# Tuning a nanobody against a NifU N-terminal domain protein

The target is a NIF system FeS cluster assembly protein containing a NifU N-terminal domain, from a Planctomycetota bacterium. The site spans its N-terminal segment, two further helical stretches and the adjoining loops.

Target sequence: MSILDEHFRNPSNAGVLEDADLRVEVENPVCGDLLRLFIARDEEGLVRDARFQVYGCPAAIGVGSLLTEVVSGKSREEVRELDREKIEAMIGGLPDDKEHAIVLAVDALKQVDGNW

Starting nanobody: DVQLVESGGGSVQAGGSLRLSCAASGRTSDTLVMAWFRQAPGKEREFVVAILLNGGRTSYADSVKGRFTISVDNAKDTVYLQMNSLKPEDTAVYYCAATNNVGPITEENAYWGLGTQVTVSS

Here is the predicted structure of the unmutated complex.
């Protein structure tokens, strides 16, 4: 049992966020899985709410659910600190076929920082 | 390096309640998950519950669902385990763990406390 397993079994925050002020879309170039991330920021620039959409495998759905919960309440600097090394450490313990989900997560967070 | 101190263990009759605390100190800023494990004599350490400190998502072992509740004092790097409707099979040393990993918790990927004894009598 793990927090990650819970995200796979009972994902949260799927769907569009209509009041999002930041929207990113990333695609895994190998398999074509697609992740959209929608973020609304508060007056201080912290993430107030986050939602996601996935067209792809269940691993990407679980990762989208996790990302939206992890970024909640974070500043731009804190989101920027979620680099590939941290995301790999955070998601470690997944079966070998989950690398594409890590790629999507890293790409999505890079786009969030780049479009902030 | 994170230091974890558990407290609140003790002896109680079956059907009773206990509340455990785990205070984290040191370099806690990278901690994403805190968890409780337990180990009965002659058995392997087993997962009880974990909580994602950001957002509050939880994962409970089936054997404790509905009886145990984890909570967090967000300001204090402290987690609590409310244990209700205790059974003799809940008798164990309870260990707190802290990790930056949201997957399965191992002795290598987490910091661990020294544990607190819980004893439930028939």
């Amino acid at each position: 049992m793990s927090i990650l397993d819970e995200h796979f079994r009972n994902p949260s925050n799927a769907g569009v966020l209509e009041d999002a002020d930041l929207r990113v879309e990333v695609e895994n170039p190998v398999c074509g899985d697609l992740l959209r991330l929608f973020i609304a920021r508060d007056e201080e620039g912290l993430v107030r709410d986050a939602r996601f959409q996935v067209y792809g495998c269940p691993a990407a759905i679980g990762v989208g659910s996790l990302l939206t919960e992890v970024v909640s309440g974070k500043s731009r600097e804190e989101v920027r600190e979620l680099d590939r090394e941290k995301i790999e450490a955070m998601i470690g313990g997944l079966p070998d076929d989950k690398e594409h989900a890590i790629v999507l997560a890293v790409d999505a967070l890079k786009q969030v920082d780049g479009n902030w | 390096d994170v230091q974890l101190v558990e407290s609140g263990g003790g002896s109680v009759q079956a059907g009773g309640s206990l509340r455990l605390s785990c205070a984290a100190s040191g370099r806690t800023s990278d901690t994403l998950v805190m968890a409780w494990f337990r180990q009965a004599p002659g058995k392997e350490r087993e997962f009880v519950v974990a909580i994602l400190l950001n957002g509050g998502r939880t994962s409970y072992a089936d054997s404790v669902k509905g009886r145990f509740t984890i909570s967090v004092d967000n300001a204090k790097d402290t987690v609590y385990l409310q244990m209700n409707s205790l059974k003799p099979e809940d008798t164990a040393v309870y260990y707190c763990a802290a990790t930056n990993n949201v997957g399965p918790i191992t002795e290598e990927n987490a910091y661990w406390g020294l544990g607190t004894q819980v004893t439930v009598s028939s």

Numbering is sequential along each chain, with no antibody scheme applied. All structures and binding changes here are computed, not measured. Each round mutates the nanobody and compares it with the incumbent, the best design so far.

## Round 1: Arg57Ser + Val102His

Arg57, in CDR2, forms a salt bridge with target Glu69, packs against Glu6, His7 and Glu69, and hydrogen-bonds to Ser12 and the Glu6 and Asn10 backbones. Val102, in CDR3, sits against target Ile3, Leu4, Leu66, Met90 and Ile91. The pair is flagged as probably far looser than the incumbent, with no reliable pose predicted. Two well-connected residues change together, so either could be responsible.

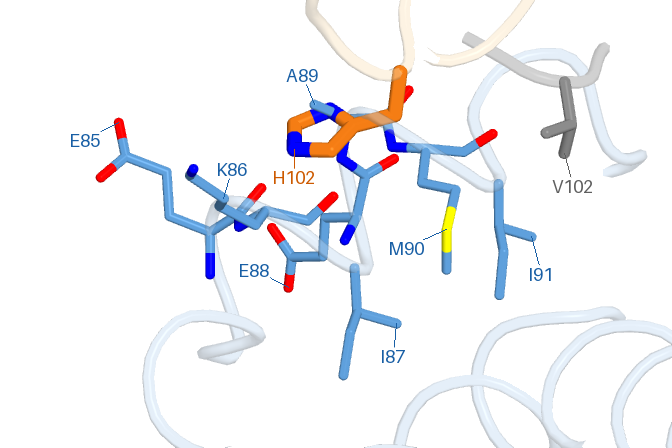
Val102His overlaid on the earlier pose near target Ala89, Met90 and Ile91, with the old side chain gray, the new one orange and target residues blue. Here and below, any dashes link polar atoms that lie close in one sampled model; a bond that most other predictions lack is treated as absent in the text.

## Round 2: Ser59Lys

Ser59, in CDR2, hydrogen-bonds to the target's Ser2 backbone and rests on Ile3. Per the modelling, lysine appears to compromise binding severely. No convincing pose emerges, perhaps because a long side chain crowds the target's N-terminus.

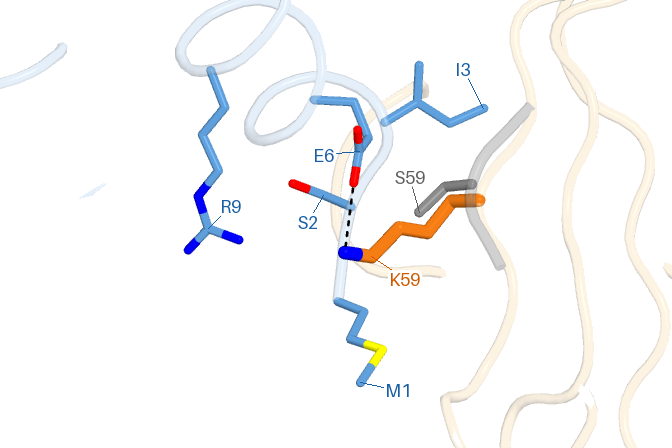
Ser59Lys beside target Met1, Ser2, Ile3, Glu6 and Arg9.

## Round 3: Asp30Leu + Ser59Ala

Asp30, in CDR1, pairs with target Lys86, while Ser59 contacts Ser2 and Ile3. This variant is expected to bind on par with the incumbent, which stays. Leu30 finds no lasting partner, Ala59 packs against target Glu6, and the nanobody's Asn101 loses its bond to target Ala89. Neither the salt bridge nor the serine hydroxyl seems essential.

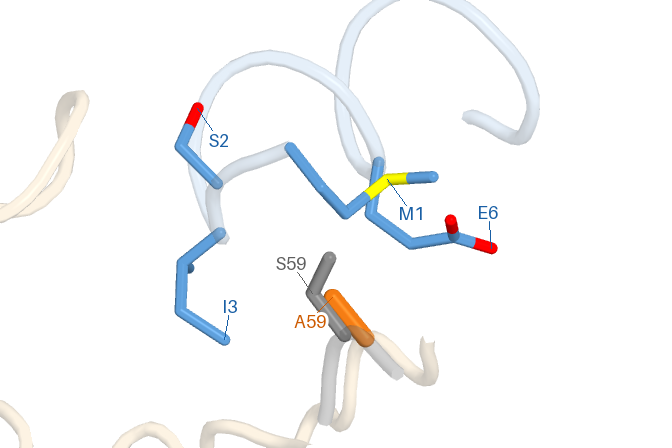
Ser59Ala beside target Ser2, Ile3 and Glu6.

## Round 4: Arg57Phe + Pro104Leu

Arg57 holds its polar network around target Glu69, whereas Pro104, in CDR3, only grazes Ser2 and Gly93. The prediction flags this pair as much looser, without a dependable pose. Phenylalanine offers neither charge nor side-chain hydrogen bonds, making it the likelier cause, though Leu104 may contribute.

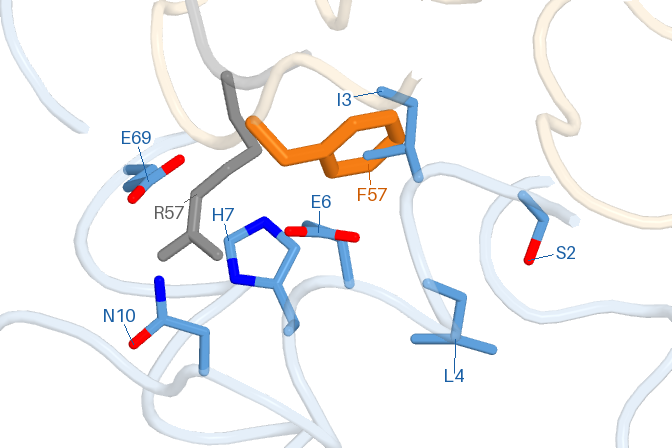
Arg57Phe overlaid on the earlier pose near target Glu6, His7, Asn10 and Glu69.

## Round 5: Ala50Phe + Ile51Lys

In CDR2, Ala50 packs against target Ile3, which Ile51 hardly reaches. In the model, these mutations appear to damage binding badly, and the pose is uncertain. Phenylalanine may crowd Ile3, or lysine may disturb the nanobody's own packing.

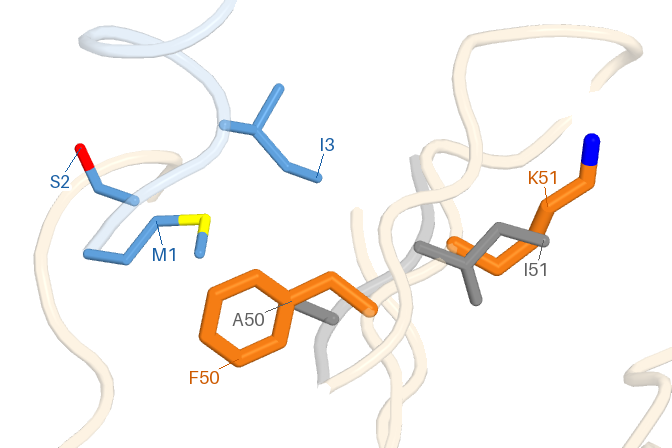
Ala50Phe + Ile51Lys near target Met1, Ser2 and Ile3.

## Round 6: Leu32His + Ala50Phe

Leu32, in CDR1, lies against target Met90, and Ala50 against Ile3. The variant is predicted to bind far more weakly, with no settled pose. Phe50 has now appeared in two such variants, suggesting limited room there, although it is never tested alone.

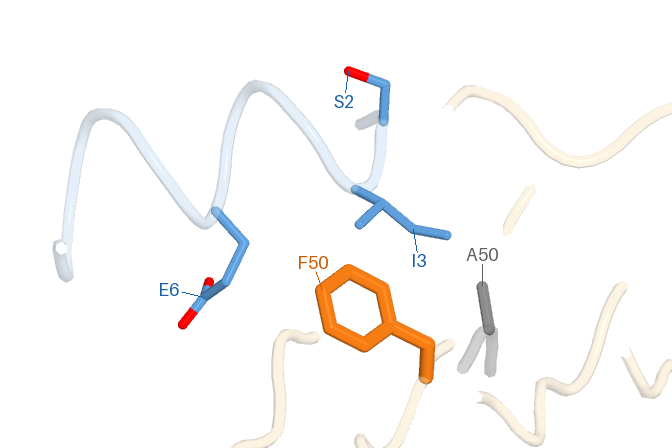
Ala50Phe near target Ser2, Ile3 and Glu6.

## Round 7: Arg57Tyr

This time Arg57, which links target Glu6, His7, Asn10, Ser12 and Glu69, changes alone. Tyrosine is flagged as probably much looser, and the model cannot place the nanobody confidently. A neutral ring with a hydroxyl apparently cannot replace arginine's charge and fan of hydrogen-bond donors.

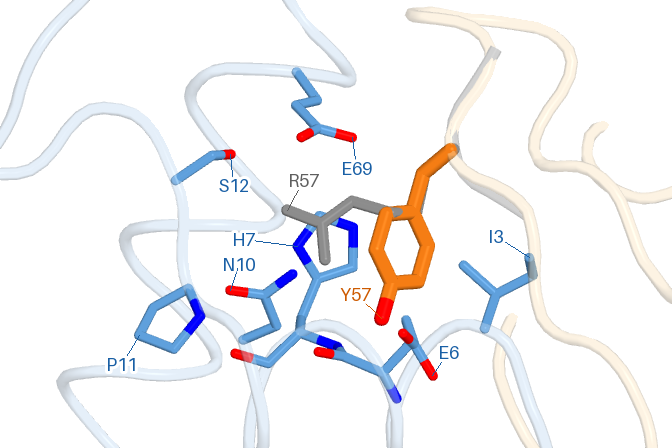
Arg57Tyr overlaid on the earlier pose near target His7, Asn10, Ser12 and Glu69.

## Round 8: Asp30Arg + Leu32Arg

Asp30 pairs with target Lys86, and Leu32 covers Met90. Per the prediction, two arginines appear to cut binding sharply, leaving no trustworthy pose. Plausibly, one is repelled by Lys86 while the other puts charge on a hydrophobic contact.

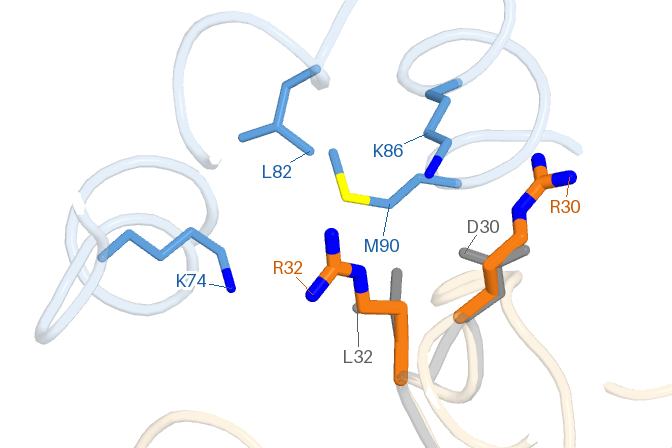
Asp30Arg + Leu32Arg overlaid on the earlier pose near target Lys74, Lys86 and Met90.

## Round 9: Arg57Ser + Val102Tyr

Arg57 bridges to target Glu69, and Val102 nestles among Ile3, Leu4, Leu66, Met90 and Ile91. Much weaker binding is expected, and no clear pose forms. Losing arginine could be enough, so this says little about tyrosine at 102.

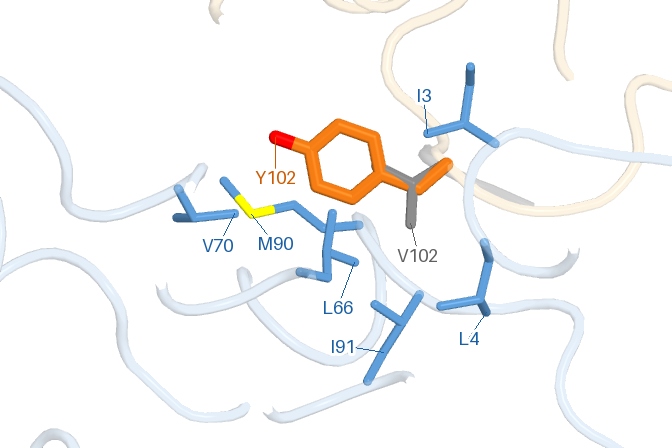
Val102Tyr among target Ile3, Leu4, Leu66, Met90 and Ile91.

## Round 10: Asn101Ser + Pro104Glu

In CDR3, Asn101 hydrogen-bonds to the target's Ala89 backbone, and Pro104 skims Ser2 and Gly93. The prediction flags this pair as tighter, and it becomes the incumbent. Ser101 bonds to the target's Met90 backbone, while Glu104 packs against Met1 and bonds to its backbone, despite the like charge of nearby Asp5. The added grip on the N-terminus may help, but neither mutation is isolated.

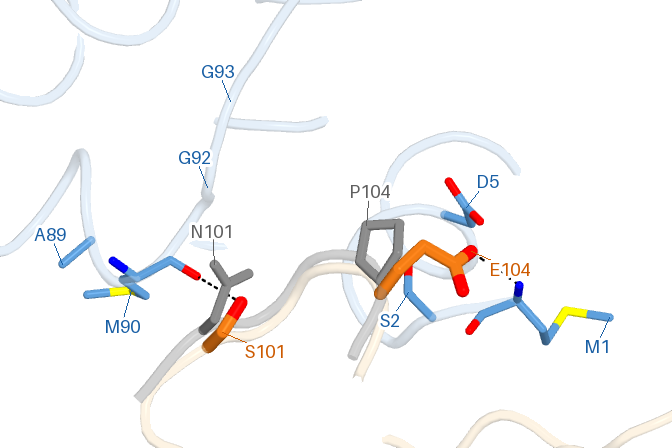
Asn101Ser + Pro104Glu with target Met1, Asp5, Ala89 and Met90.

## Round 11: Ser59Met

In the new incumbent, Ser59 only brushes target Met1, Ser2, Ile3, Glu6 and Arg9. In the model, methionine appears to weaken binding. It packs against target Met1, Ser2 and Glu6, and the nanobody's Arg57 gains a bond to His7, but its Leu52 loses Ile3. As with lysine, extra length may push the partners out of register.

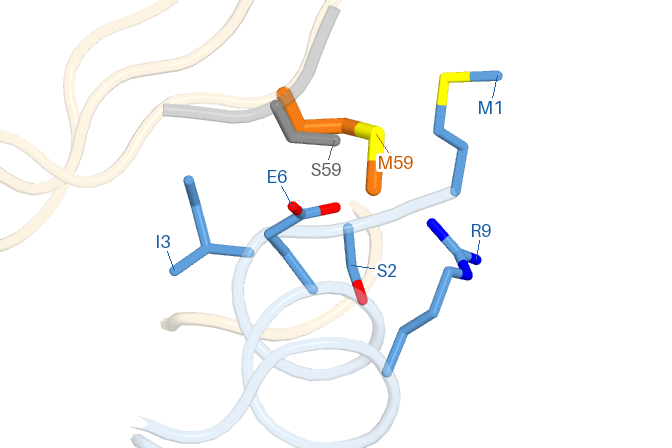
Ser59Met beside target Met1, Ser2, Ile3 and Glu6.

## Round 12: Leu32Ser + Asn54Leu

Leu32 packs against target Met90, and Asn54, in CDR2, hydrogen-bonds to the Glu69, Val70 and Ser72 backbones. The variant is predicted to bind far more weakly. Ser32 scarcely reaches target Met90, and Leu54 just grazes Lys74. Each swap seems to remove the chemistry its spot calls for, hydrophobic bulk at 32 and an amide at 54.

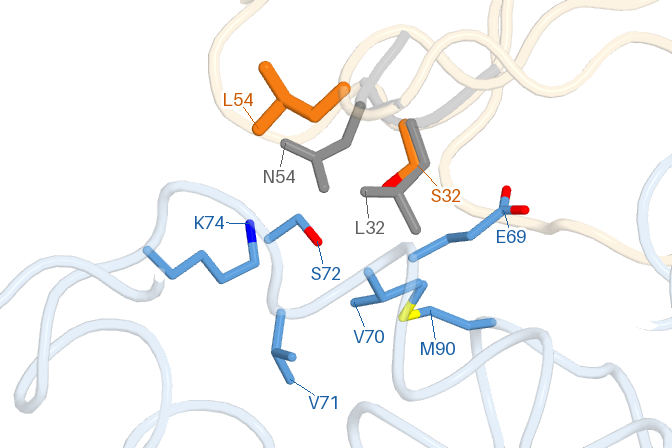
Leu32Ser + Asn54Leu near target Glu69, Val70, Ser72, Lys74 and Met90.

## Round 13: Leu52Glu

Leu52, in CDR2, rests on target Ile3. Glutamate is flagged as probably indistinguishable in modelled binding, so the incumbent stays. Glu52 keeps Ile3 and hydrogen-bonds to target His7, but approaches the negative Glu69. The nanobody's Gly103 gains a backbone bond to target Ile91, while its Asn54 loses its backbone partners. Gains and losses seem to cancel.

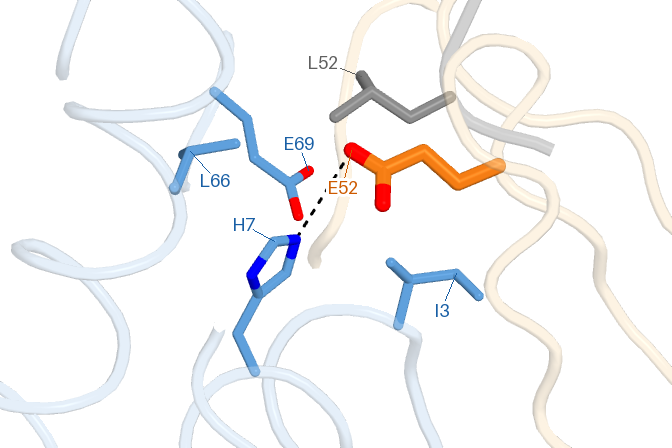
Leu52Glu near target Ile3, His7, Leu66 and Glu69.

## Round 14: Val102Thr

Val102 makes backbone-to-backbone bonds with target Ile3, Leu4 and Met90, and packs against these plus Leu66 and Ile91. Per the modelling, threonine appears to boost binding, and it is carried forward. Thr102 keeps the backbone bonds and the Ile3 and Leu66 packing, gives up the other packing, and adds a hydrogen bond to the Met90 backbone. The nanobody's Ser101 releases that backbone, and its Ser59 settles against target Glu6. A hydroxyl on a valine-like shape probably suits a pocket edged with backbone groups.

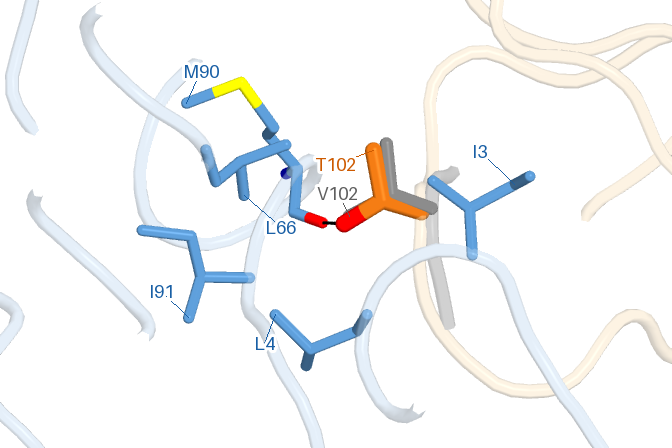
Val102Thr among target Ile3, Leu4, Leu66, Met90 and Ile91.

## Round 15: Arg57Lys

Arg57 still holds its network, including target Glu69 and the Glu6 backbone. The lysine variant is expected to bind much more weakly. Lys57 keeps the packing and the Asn10 and Ser12 bonds, but loses the salt bridge and the Glu6 backbone bond. The nanobody's Ser59 also leaves Glu6. Charge alone seems insufficient, since one amine cannot reach as many partners as a guanidinium group.

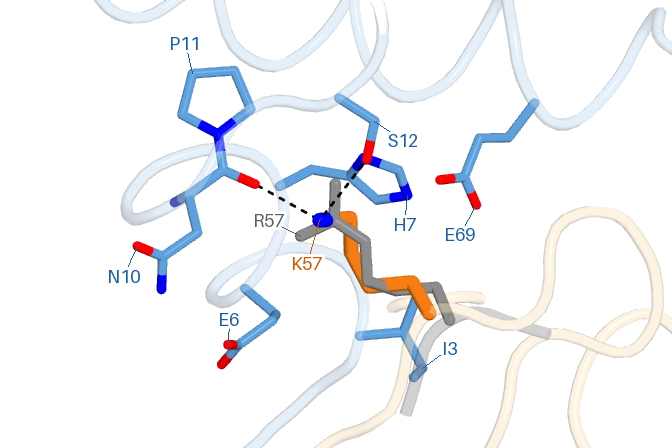
Arg57Lys near target Glu6, His7, Asn10, Ser12 and Glu69.

## Round 16: Val33Leu + Ser101Lys

Val33, in CDR1, touches target Ile3, and Ser101 now bonds to the Ala89 backbone. The pair is flagged as probably far looser, with no firm pose predicted. Both side chains grow, so crowding is plausible, but there are no contacts to confirm it.

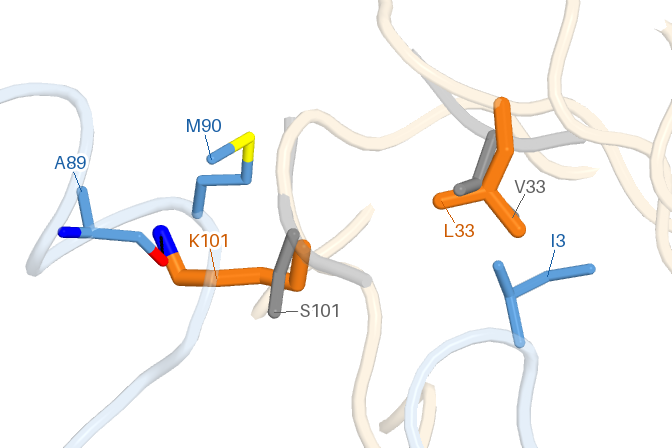
Val33Leu + Ser101Lys near target Ile3, Ala89 and Met90.

## Round 17: Asp30Gly + Thr102Val

Asp30 pairs with target Lys86, and Thr102 has its extra bond to the Met90 backbone. In the model, these mutations appear to reduce binding. Gly30 makes no steady contact, Val102 recovers its wider packing, and the nanobody's Ser101 returns to target Met90. Undoing the threonine gain could explain this, though glycine may add a cost.

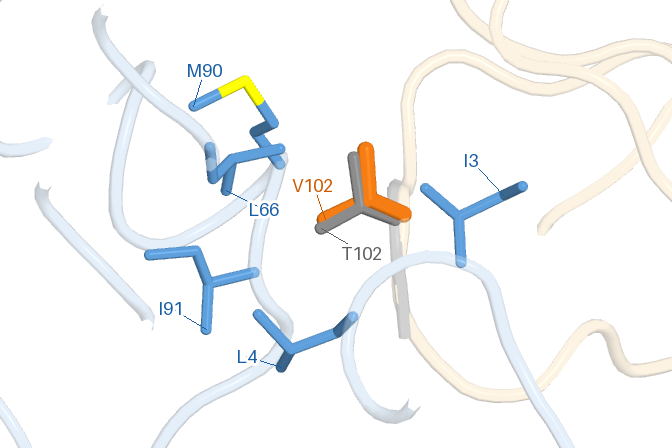
Thr102Val among target Ile3, Leu4, Leu66, Met90 and Ile91.

## Round 18: Leu32Met + Gly103Ser

Leu32 packs against target Met90, while Gly103, in CDR3, barely meets Ser2, Leu4 and Met90. The variant is predicted to bind more strongly and becomes the incumbent. Met32 reaches target Val70 as well as Met90, and Ser103 hydrogen-bonds to the Ile91 and Gly92 backbones. Either the wider hydrophobic contact or the new bonds could be responsible.

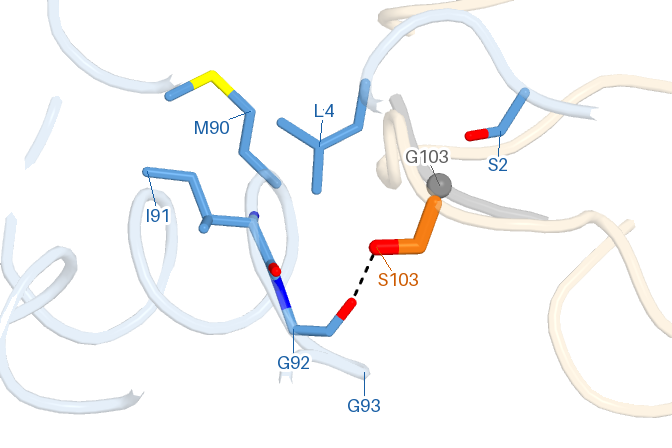
Gly103Ser near target Met90, Ile91, Gly92 and Gly93.

## Round 19: Asn100Glu + Ser103Gly

Asn100, in CDR3, lightly touches target Ala89 and Met90, and Ser103 bonds to Ile91 and Gly92. The prediction flags this pair as indistinguishable from the incumbent, which stays. Glu100 packs against target Ala89, Gly103 gives up the serine's bonds, and the nanobody's Ser101 loses its Ala89 bond. Either Glu100 compensates or Ser103 matters less than its contacts suggest.

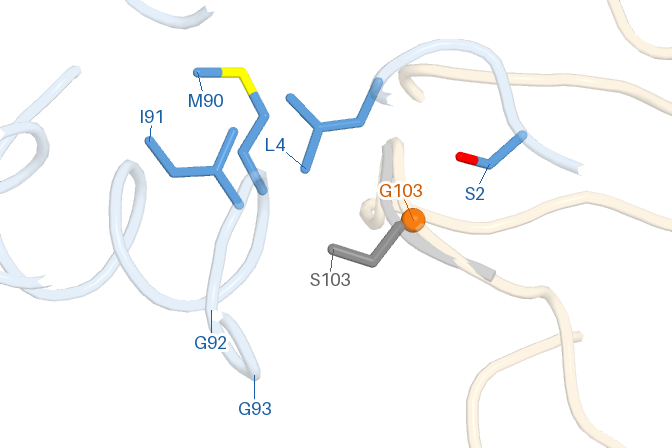
Ser103Gly near target Met90, Ile91, Gly92 and Gly93.

## The final design

The best design overall comes from round 18 and carries Leu32Met + Asn101Ser + Val102Thr + Gly103Ser + Pro104Glu. It is predicted to bind far better than the start, with a confidently modelled interface.

Final sequence: DVQLVESGGGSVQAGGSLRLSCAASGRTSDTMVMAWFRQAPGKEREFVVAILLNGGRTSYADSVKGRFTISVDNAKDTVYLQMNSLKPEDTAVYYCAATNSTSEITEENAYWGLGTQVTVSS

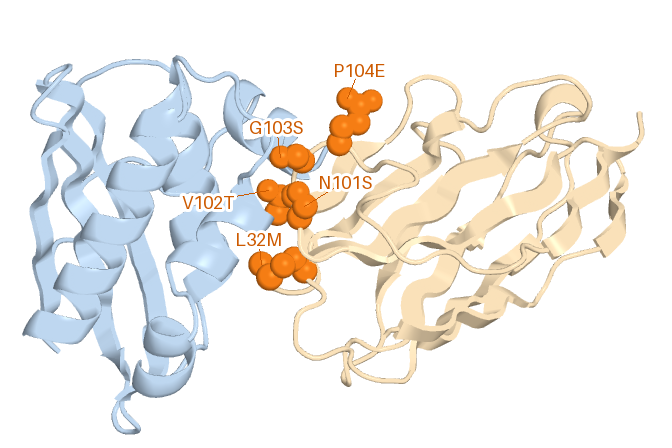
The final complex, with the target pale blue, the nanobody pale orange and the side chains that differ from the start as orange spheres.

## What this target wants

The predictions favor arginine at nanobody position 57, facing target Glu6, His7, Asn10, Ser12 and Glu69. Even lysine falls far short. At 102 they favor threonine, which packs against target Ile3 and Leu66 while bonding to the Met90 backbone.

Around these anchors, the favored design uses a flexible hydrophobic residue at 32 to cover target Val70 and Met90, and Asn54, Ser101 and Ser103 to meet exposed target backbone. The evidence for these comes mostly from paired mutations. The same goes for Glu104, whose Met1 contact is not evident in the final model. The nanobody's Phe47 covers target Met1, and its Val33, Ala50 and Leu52 surround Ile3.

Position 52 tolerates glutamate, and the Asp30 salt bridge seems dispensable. The predictions argue against long side chains at 59 and, more tentatively, against added bulk at 33 or 50, positive charge at 30, and polar or charged residues at 32.